# A Helical Minibinder Against UPF0297 Protein E5347_03480

The starting design was a 93-residue minibinder that laid two helices and their connecting loop against a largely helical surface of UPF0297 protein E5347_03480, from the Terrabacteria group.

Target sequence: MNNNLDQTMQFNLSINKGDLTKSILTDVYNALQEKGYNPVNQLVGYLISGDPSYITSYNGARALLRKLERDEILEEVIKSYLEIK

Starting binder sequence: SREKLVQAQTMVLKALAKEIKRQMEAAGLDLNDPKTFRKATEMLKAALKFIADNMDEVQKIADIPDGNPAGKQPLIDPLVVEFSPIAKKIIAQ

Predicted complex (target, then binder):
Amino acid sequence: MNNNLDQTMQFNLSINKGDLTKSILTDVYNALQEKGYNPVNQLVGYLISGDPSYITSYNGARALLRKLERDEILEEVIKSYLEIK
Amino acid sequence: SREKLVQAQTMVLKALAKEIKRQMEAAGLDLNDPKTFRKATEMLKAALKFIADNMDEVQKIADIPDGNPAGKQPLIDPLVVEFSPIAKKIIAQ
């Protein structure tokens, strides 16, 4: 965990694009949930409309989400959905 | 309300994603093949556009009270039927 940051960082860098997207989406999800939203509903609204107001600014979630392209989000969702049994 | 509309959008998107998965499985597509992964991405983008293009129908789903879930499915099912050939065309490409 935090005592293995150098080795974890090197391992994370070798697989990092999908992991970065997942980390950002997790932070956005948690921020939406803490503000009392249904996070899936808000993310779907954002993906359909492109309107960032679906995503709370709480904990910097909106700014984090703006680091991701729509295609990056969709690719990570597809990986997770099609790999989940 | 905006909350109810987004809930209905999510219900429809989940139904369309289930149809995408069904068609990919029926076609025997391997997700580890880059061409297959690209098609899955294209089909999901098509599903998002389809919902945006059919917002009036999605609004009708949102207007059904939460106490009548059986009333929502008859409105969702035709959307999946209409979407199905769009997904099939992408798989065929």
């Amino acid at each position: 965990m935090n005592n293995n940051l150098d080795q974890t960082m090197q391992f994370n860098l070798s697989i990092n694009k999908g992991d970065l997207t997942k980390s950002i989406l997790t932070d956005v999800y948690n921020a939406l949930q803490e503000k009392g939203y249904n996070p899936v509903n808000q993310l779907v609204g954002y993906l359909i409309s492109g309107d960032p107001s679906y995503i709370t600014s709480y904990n910097g979630a909106r700014a984090l989400l703006r680091k991701l392209e729509r295609d990056e989000i969709l690719e990570e969702v597809i990986k997770s959905y099609l790999e989940i049994k | 309300s905006r909350e109810k509309l987004v809930q209905a959008q999510t219900m429809v998107l989940k139904a369309l994603a289930k149809e995408i998965k069904r068609q990919m499985e029926a076609a025997g597509l391997d997700l580890n093949d880059p061409k297959t992964f690209r098609k899955a991405t294209e089909m999901l983008k098509a599903a998002l556009k389809f919902i945006a293009d059919n917002m009036d129908e999605v609004q009708k789903i949102a207007d059904i009270p939460d106490g009548n879930p059986a009333g929502k499915q008859p409105l969702i099912d035709p959307l999946v039927v209409e979407f199905s050939p769009i997904a099939k065309k992408i798989i065929a490409q």

Binder helix 1 ran past target Y54, N41, V44 and I48 toward L82. Helix 2 lay along target I78, L74 and L47 and formed a salt bridge with target D71. Every structure and effect on binding described here was computed by a predictive model, and none was measured.

## The two helices and their connecting loop

The first trial changed A to M at position 17 in helix 1 and L to V at position 31 in the loop. A17 had only grazed target Y81, while L31 had rested on target L82. The pair was predicted to strengthen binding greatly and became the reference, the best design so far and the basis for further trials. M17 lay against target Y81 and made a backbone hydrogen bond to it, while V31 just brushed target L82 and I84. Binder L44 gained target V77, and binder T41 loosened from target I78. Methionine's reach plausibly helped, although neither substitution was tested alone.

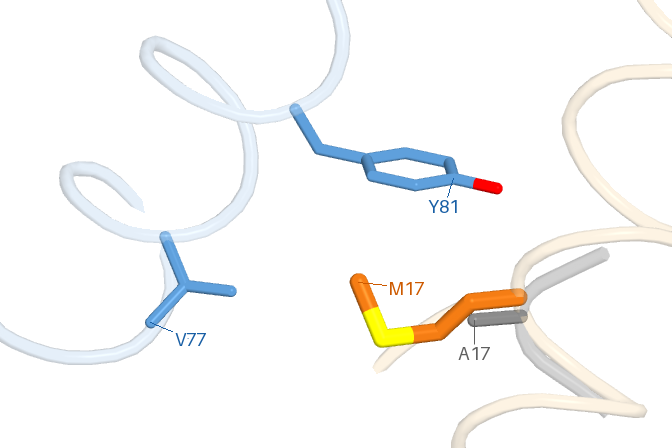
A to M at position 17 beside target V77 and Y81, with the old side chain gray, the new one orange and target residues blue. Only one of the repeated predictions is pictured each time, with dashes for its possible hydrogen bonds; the text follows the consensus of the predictions, so the two can differ.

Trial 2 changed V to E at position 6 and Q to M at position 9, early in helix 1. V6 had contacted target N41 and Y54, and Q9 target I48. Predicted binding was essentially unchanged, and the reference stayed. E6 kept Y54 and M9 kept I48, perhaps preserving enough of the original packing.

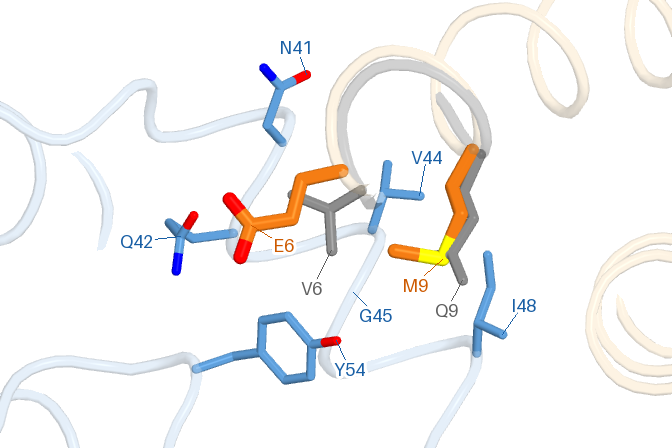
V to E at position 6 and Q to M at position 9, with target N41, V44, I48 and Y54.

In helix 2, trial 3 changed A to Y at position 40 and K to F at position 45. A40 had sat against target I78, while K45 had paired with target D71 and leaned on L74. The substitutions were predicted to weaken binding severely, and no reliable pose emerged. Crowding by tyrosine or loss of the salt bridge could have been responsible.

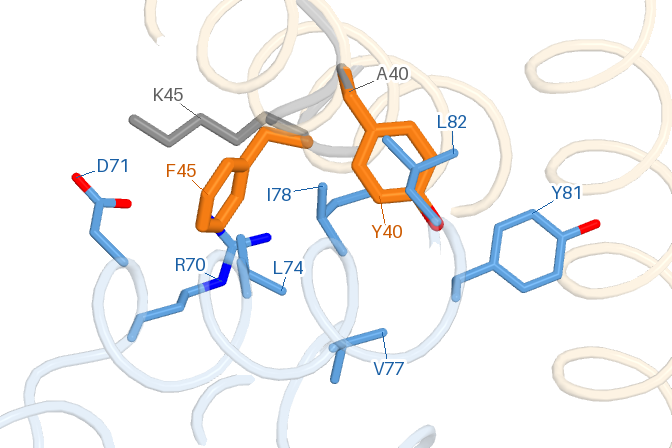
A to Y at position 40 and K to F at position 45, laid onto the earlier pose near target D71, L74 and I78.

Trial 4 combined T to K at position 10 with T to H at position 41. T10 had hydrogen-bonded to target N41 and touched V44, whereas binder T41 had skimmed target E75 and I78. Binding was predicted to weaken sharply. The binder could not be placed with confidence, but a long lysine may have been unable to replace threonine's short-range hydrogen bond.

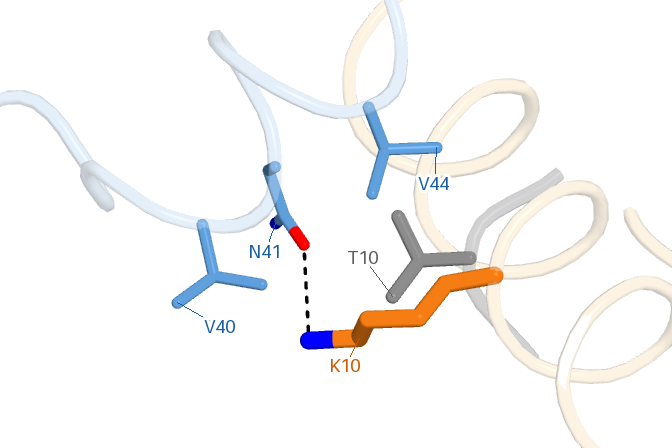
T to K at position 10, with target V40, N41 and V44.

Trial 5 changed M to E at position 17, which had lain on target Y81, and A to L at position 40, which had met target I78. A large weakening was predicted, with no dependable pose. A charge beside the aromatic ring, or extra bulk at position 40, may have been costly.

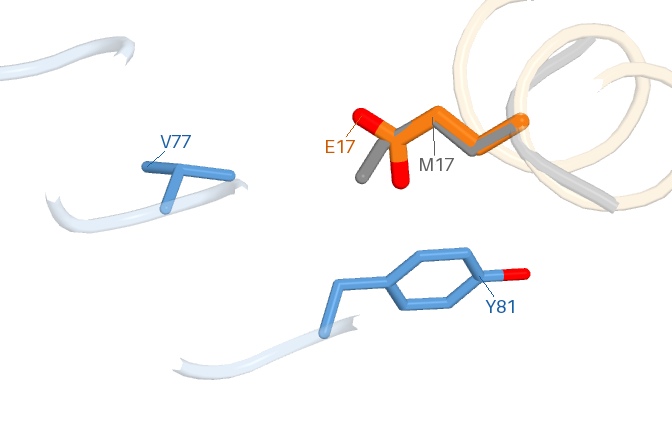
M to E at position 17, laid onto the earlier pose beside target V77 and Y81.

In trial 6, L to F at position 44 accompanied I to Q at position 51. L44 had nestled among target L74, V77 and I78, and I51 against target I48. Together they were predicted to weaken binding greatly, leaving the pose uncertain. These aliphatic patches may have suited neither a rigid ring nor a polar amide.

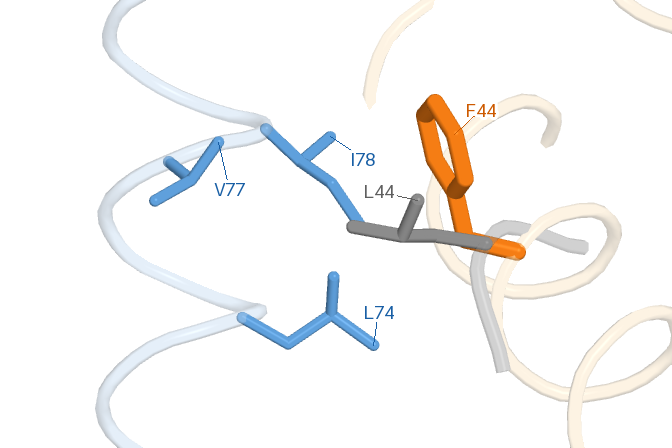
L to F at position 44, with target L74, V77 and I78.

Trial 7 changed V to P at position 31, where valine had lightly touched target L82 and I84. The prediction showed no appreciable change, so valine was kept. P31 grazed target I84, and binder K21 settled against target L82. Such a peripheral loop site apparently tolerated proline's constrained backbone.

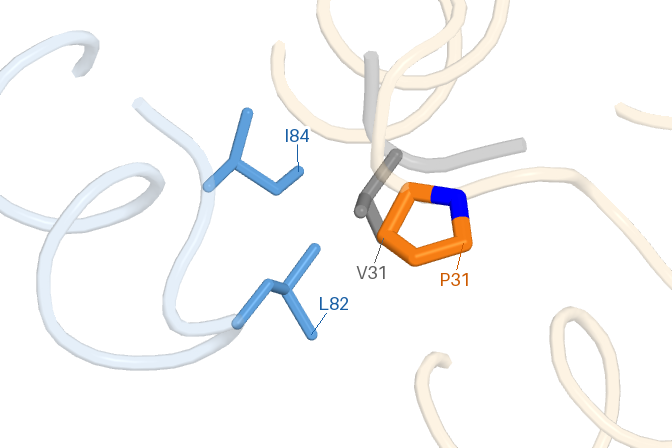
V to P at position 31, with target L82 and I84.

## Around target Y54 and I48

Trial 8 changed V to L at position 6, where valine had met target N41 and Y54. This was predicted to strengthen binding, and L6 joined the reference. Leucine packed only against Y54, and binder R2 lost its hydrogen bond to target S53. The contacts did not explain the gain, though leucine may have fitted the ring better.

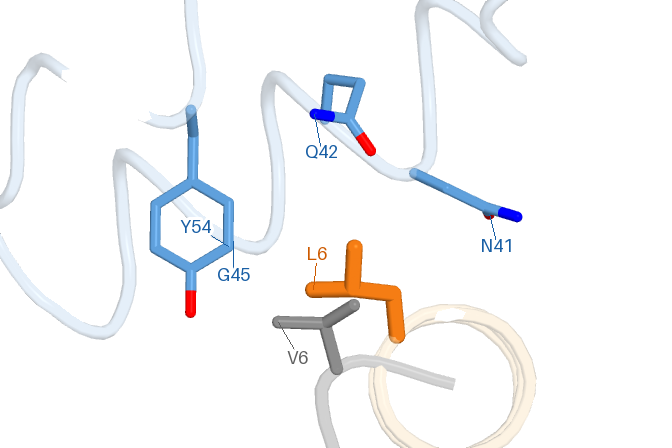
V to L at position 6, with target N41, Q42, G45 and Y54.

Trial 9 paired T to A at position 41, at the fringe of target E75 and I78, with I to F at position 51, which had rested on target I48. Binding was predicted to weaken greatly, and no trustworthy pose resulted. Phenylalanine may have been too bulky, although trimming the threonine could also have mattered.

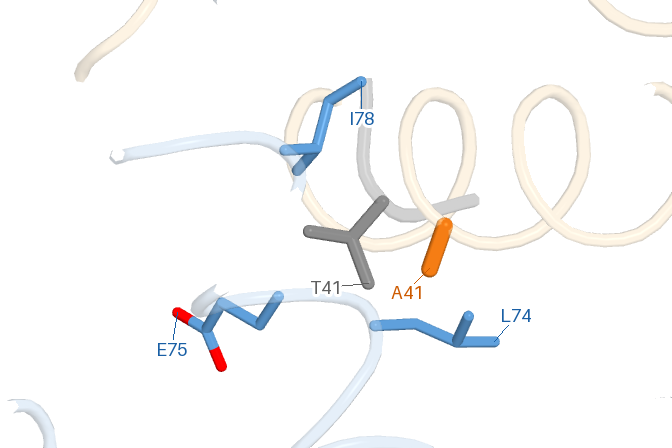
T to A at position 41, with target L74, E75 and I78.

Trial 10 changed Q to Y at position 9, another neighbor of target I48. This alone was predicted to weaken binding markedly. Y9 still touched I48, but the binder shifted and its A40 lost target I78, suggesting that accommodating the ring disturbed distant packing.

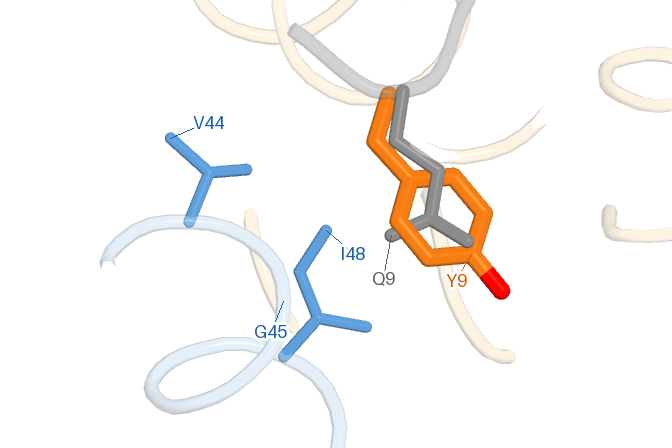
Q to Y at position 9, with target V44, G45 and I48.

At the same contact with target I48, trial 11 changed Q to M at position 9. The prediction was much weaker binding. The binder adopted a different pose, with M9 against target I78 and I84. Methionine had been tolerated alongside E6 in trial 2, so its effect seemed to depend on the residue at binder position 6.

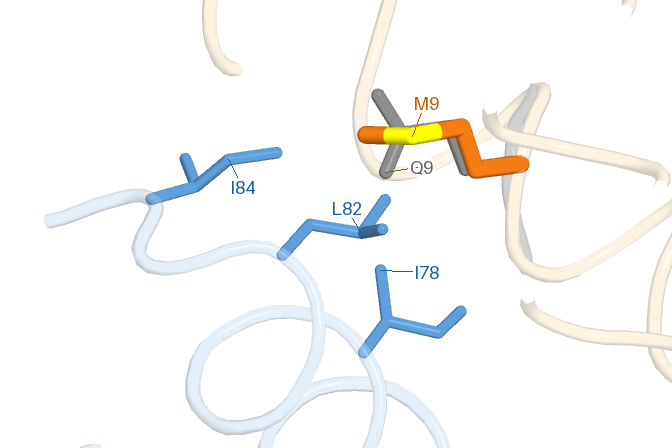
Q to M at position 9, with the old binder laid onto the new pose near target I78, L82 and I84.

## Along the target helix from R70 to L82

Trial 12 changed K to I at position 14 and L to V at position 44. In the reference, K14 had touched target L5 and formed a salt bridge with target D6, while L44 had spanned target L74, V77 and I78. The pair was predicted to weaken binding. I14 only brushed target Y81, and V44 retained just target I78, which gained binder T41 but lost A40. The missing charge pair and the shorter reach were both plausible causes.

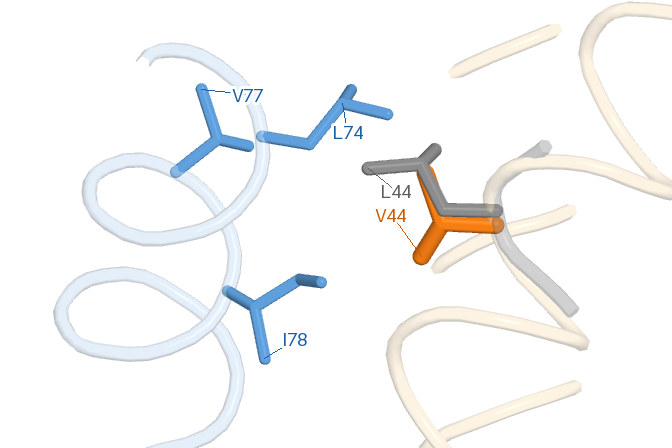
L to V at position 44, with target L74, V77 and I78.

Trial 13 combined M to V at position 17, which had contacted target L5 and Y81, with L to F at position 44, amid target L74, V77 and I78. Predicted binding weakened greatly. V17 kept only Y81 and F44 only I78, which again exchanged binder A40 for T41. Both new shapes probably covered the surface less well.

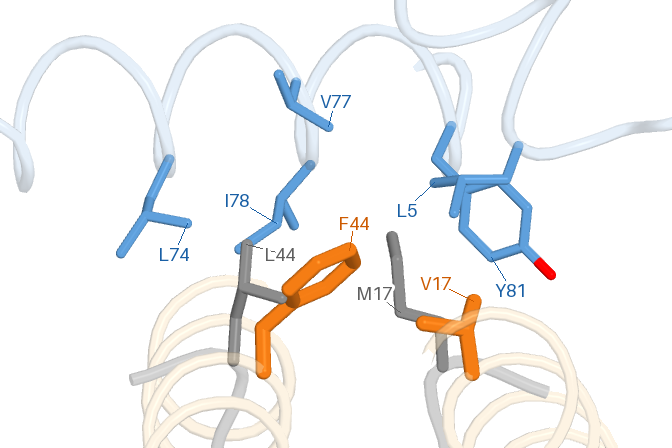
L to F at position 44 and M to V at position 17, with target L5, L74, V77, I78 and Y81.

Trial 14 changed K to T at position 45, the partner of target D71, and L to Y at position 48, which had lain against target L47 and L74. These were predicted to weaken binding severely, and the pose was unresolved. Threonine could not supply the salt bridge, and tyrosine may have overfilled a nonpolar site.

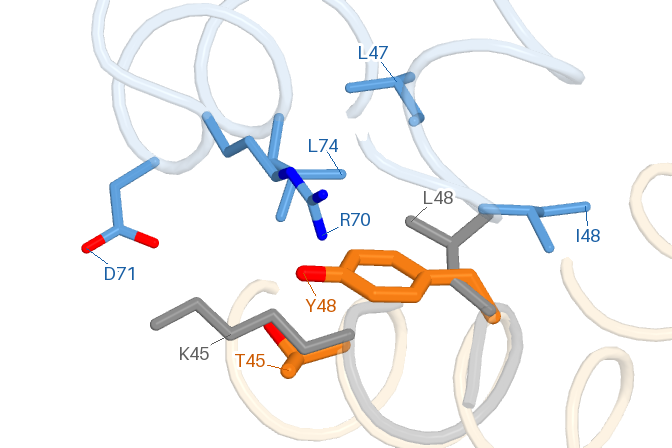
L to Y at position 48 and K to T at position 45, with target L47, D71 and L74.

Trial 15 replaced both leucines that had pressed on target L74, with L to G at position 44 and L to K at position 48. Binding was predicted to weaken sharply. G44 scarcely reached target L74 and I78. K48 contacted target L47, I48 and L74 and paired with D71, but lay near the positive target R70. Binder A40 lost target I78, while L6, M17 and K45 gained contacts. Lost hydrophobic packing and charge repulsion probably outweighed these additions.

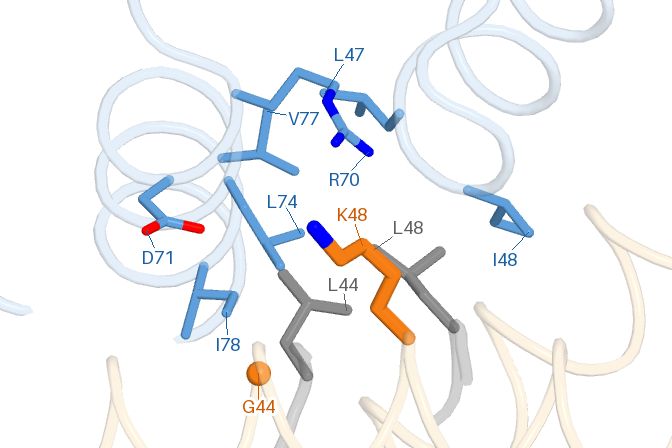
L to K at position 48 and L to G at position 44, with target L47, R70, D71, L74 and I78.

At the same two leucines, trial 16 introduced L to V at position 44 and L to H at position 48. The variant was predicted to bind far more weakly and had no credible pose. A shorter side chain and a more polar one presumably covered the patch poorly.

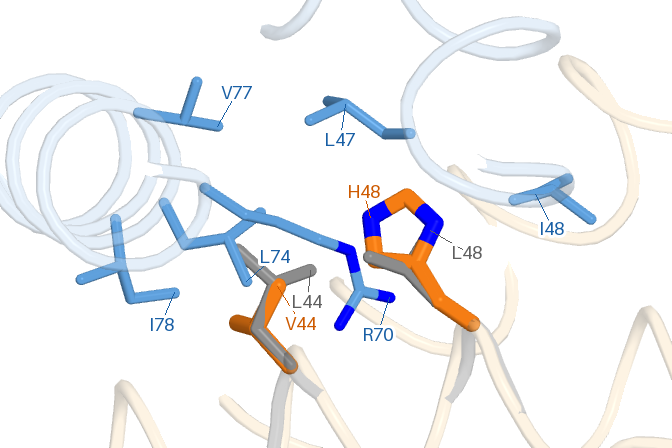
L to H at position 48 and L to V at position 44, laid onto the earlier pose near target L47, L74, V77 and I78.

## The flanks of the interface

Trial 17 changed L to I at position 6, where leucine had leaned on target Y54. The isomer was predicted to weaken binding greatly. I6 touched target N41 and Y54, as valine had, so the contacts did not account for so large a loss. Branching close to the backbone, shared by valine and isoleucine, may have fitted less well.

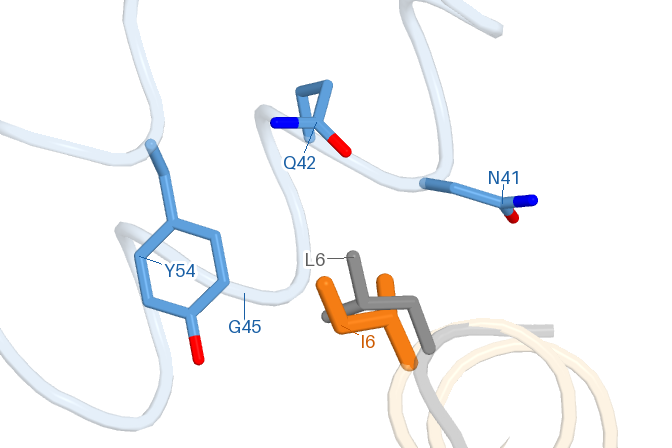
L to I at position 6, with target N41, Q42, G45 and Y54.

Trial 18 changed M to I at position 24 and T to L at position 41. M24 had rested on target L82, and T41 had hardly reached target E75 and I78. The pair was predicted to strengthen binding and became the reference. I24 kept L82, while L41 packed against target L74 and E75. Leucine probably extended the nonpolar face of helix 2, though its contribution was not isolated.

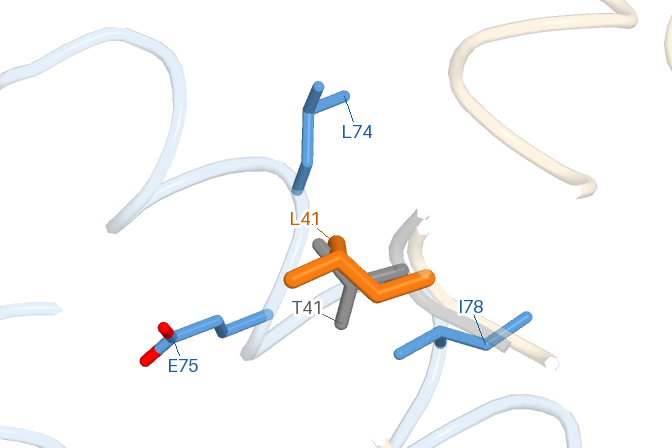
T to L at position 41, with target L74, E75 and I78.

Trial 19 changed Q to E at position 7, which had made glancing contact with target N41. Predicted binding stayed about level, and the reference was retained. E7 remained equally marginal, probably leaving its charge in solvent.

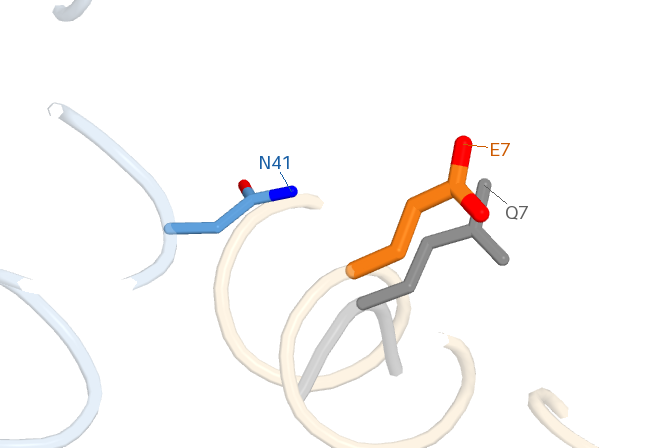
Q to E at position 7, beside target N41.

## The interface as a whole

The best design came from trial 18. It carried L6, M17, I24, V31 and L41, had a confidently modelled interface, and was predicted to bind far more strongly than the start.

Final binder sequence: SREKLLQAQTMVLKALMKEIKRQIEAAGLDVNDPKTFRKALEMLKAALKFIADNMDEVQKIADIPDGNPAGKQPLIDPLVVEFSPIAKKIIAQ

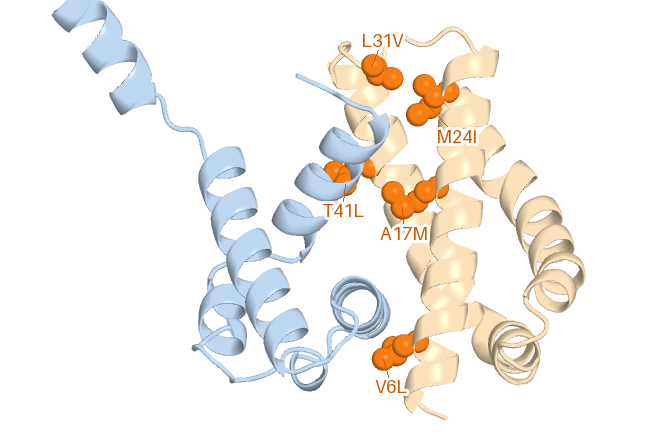
The final complex, with the target pale blue, the binder pale orange and side chains differing from the start as orange spheres.

The predictions favored an aliphatic face on binder helix 2, with leucines at positions 41, 44 and 48 around target L74, a small A40 against target I78, and I51 on target I48. Binder F37 covered target I78 and its neighbors, and K45 paired with target D71. On helix 1, they favored L6 on target Y54, Q9 on target I48, T10 hydrogen-bonded to target N41, M17 on target Y81 and I24 on target L82.

Binder positions 7 and 31 tolerated the single substitutions tried. The clearest things to avoid were isoleucine at position 6 and, alongside L6, tyrosine or methionine at position 9. Paired substitutions also argued, less directly, against enlarging A40, removing the charge of K14 or K45, shortening L44, or placing aromatic or polar side chains in the aliphatic row at positions 44, 48 and 51.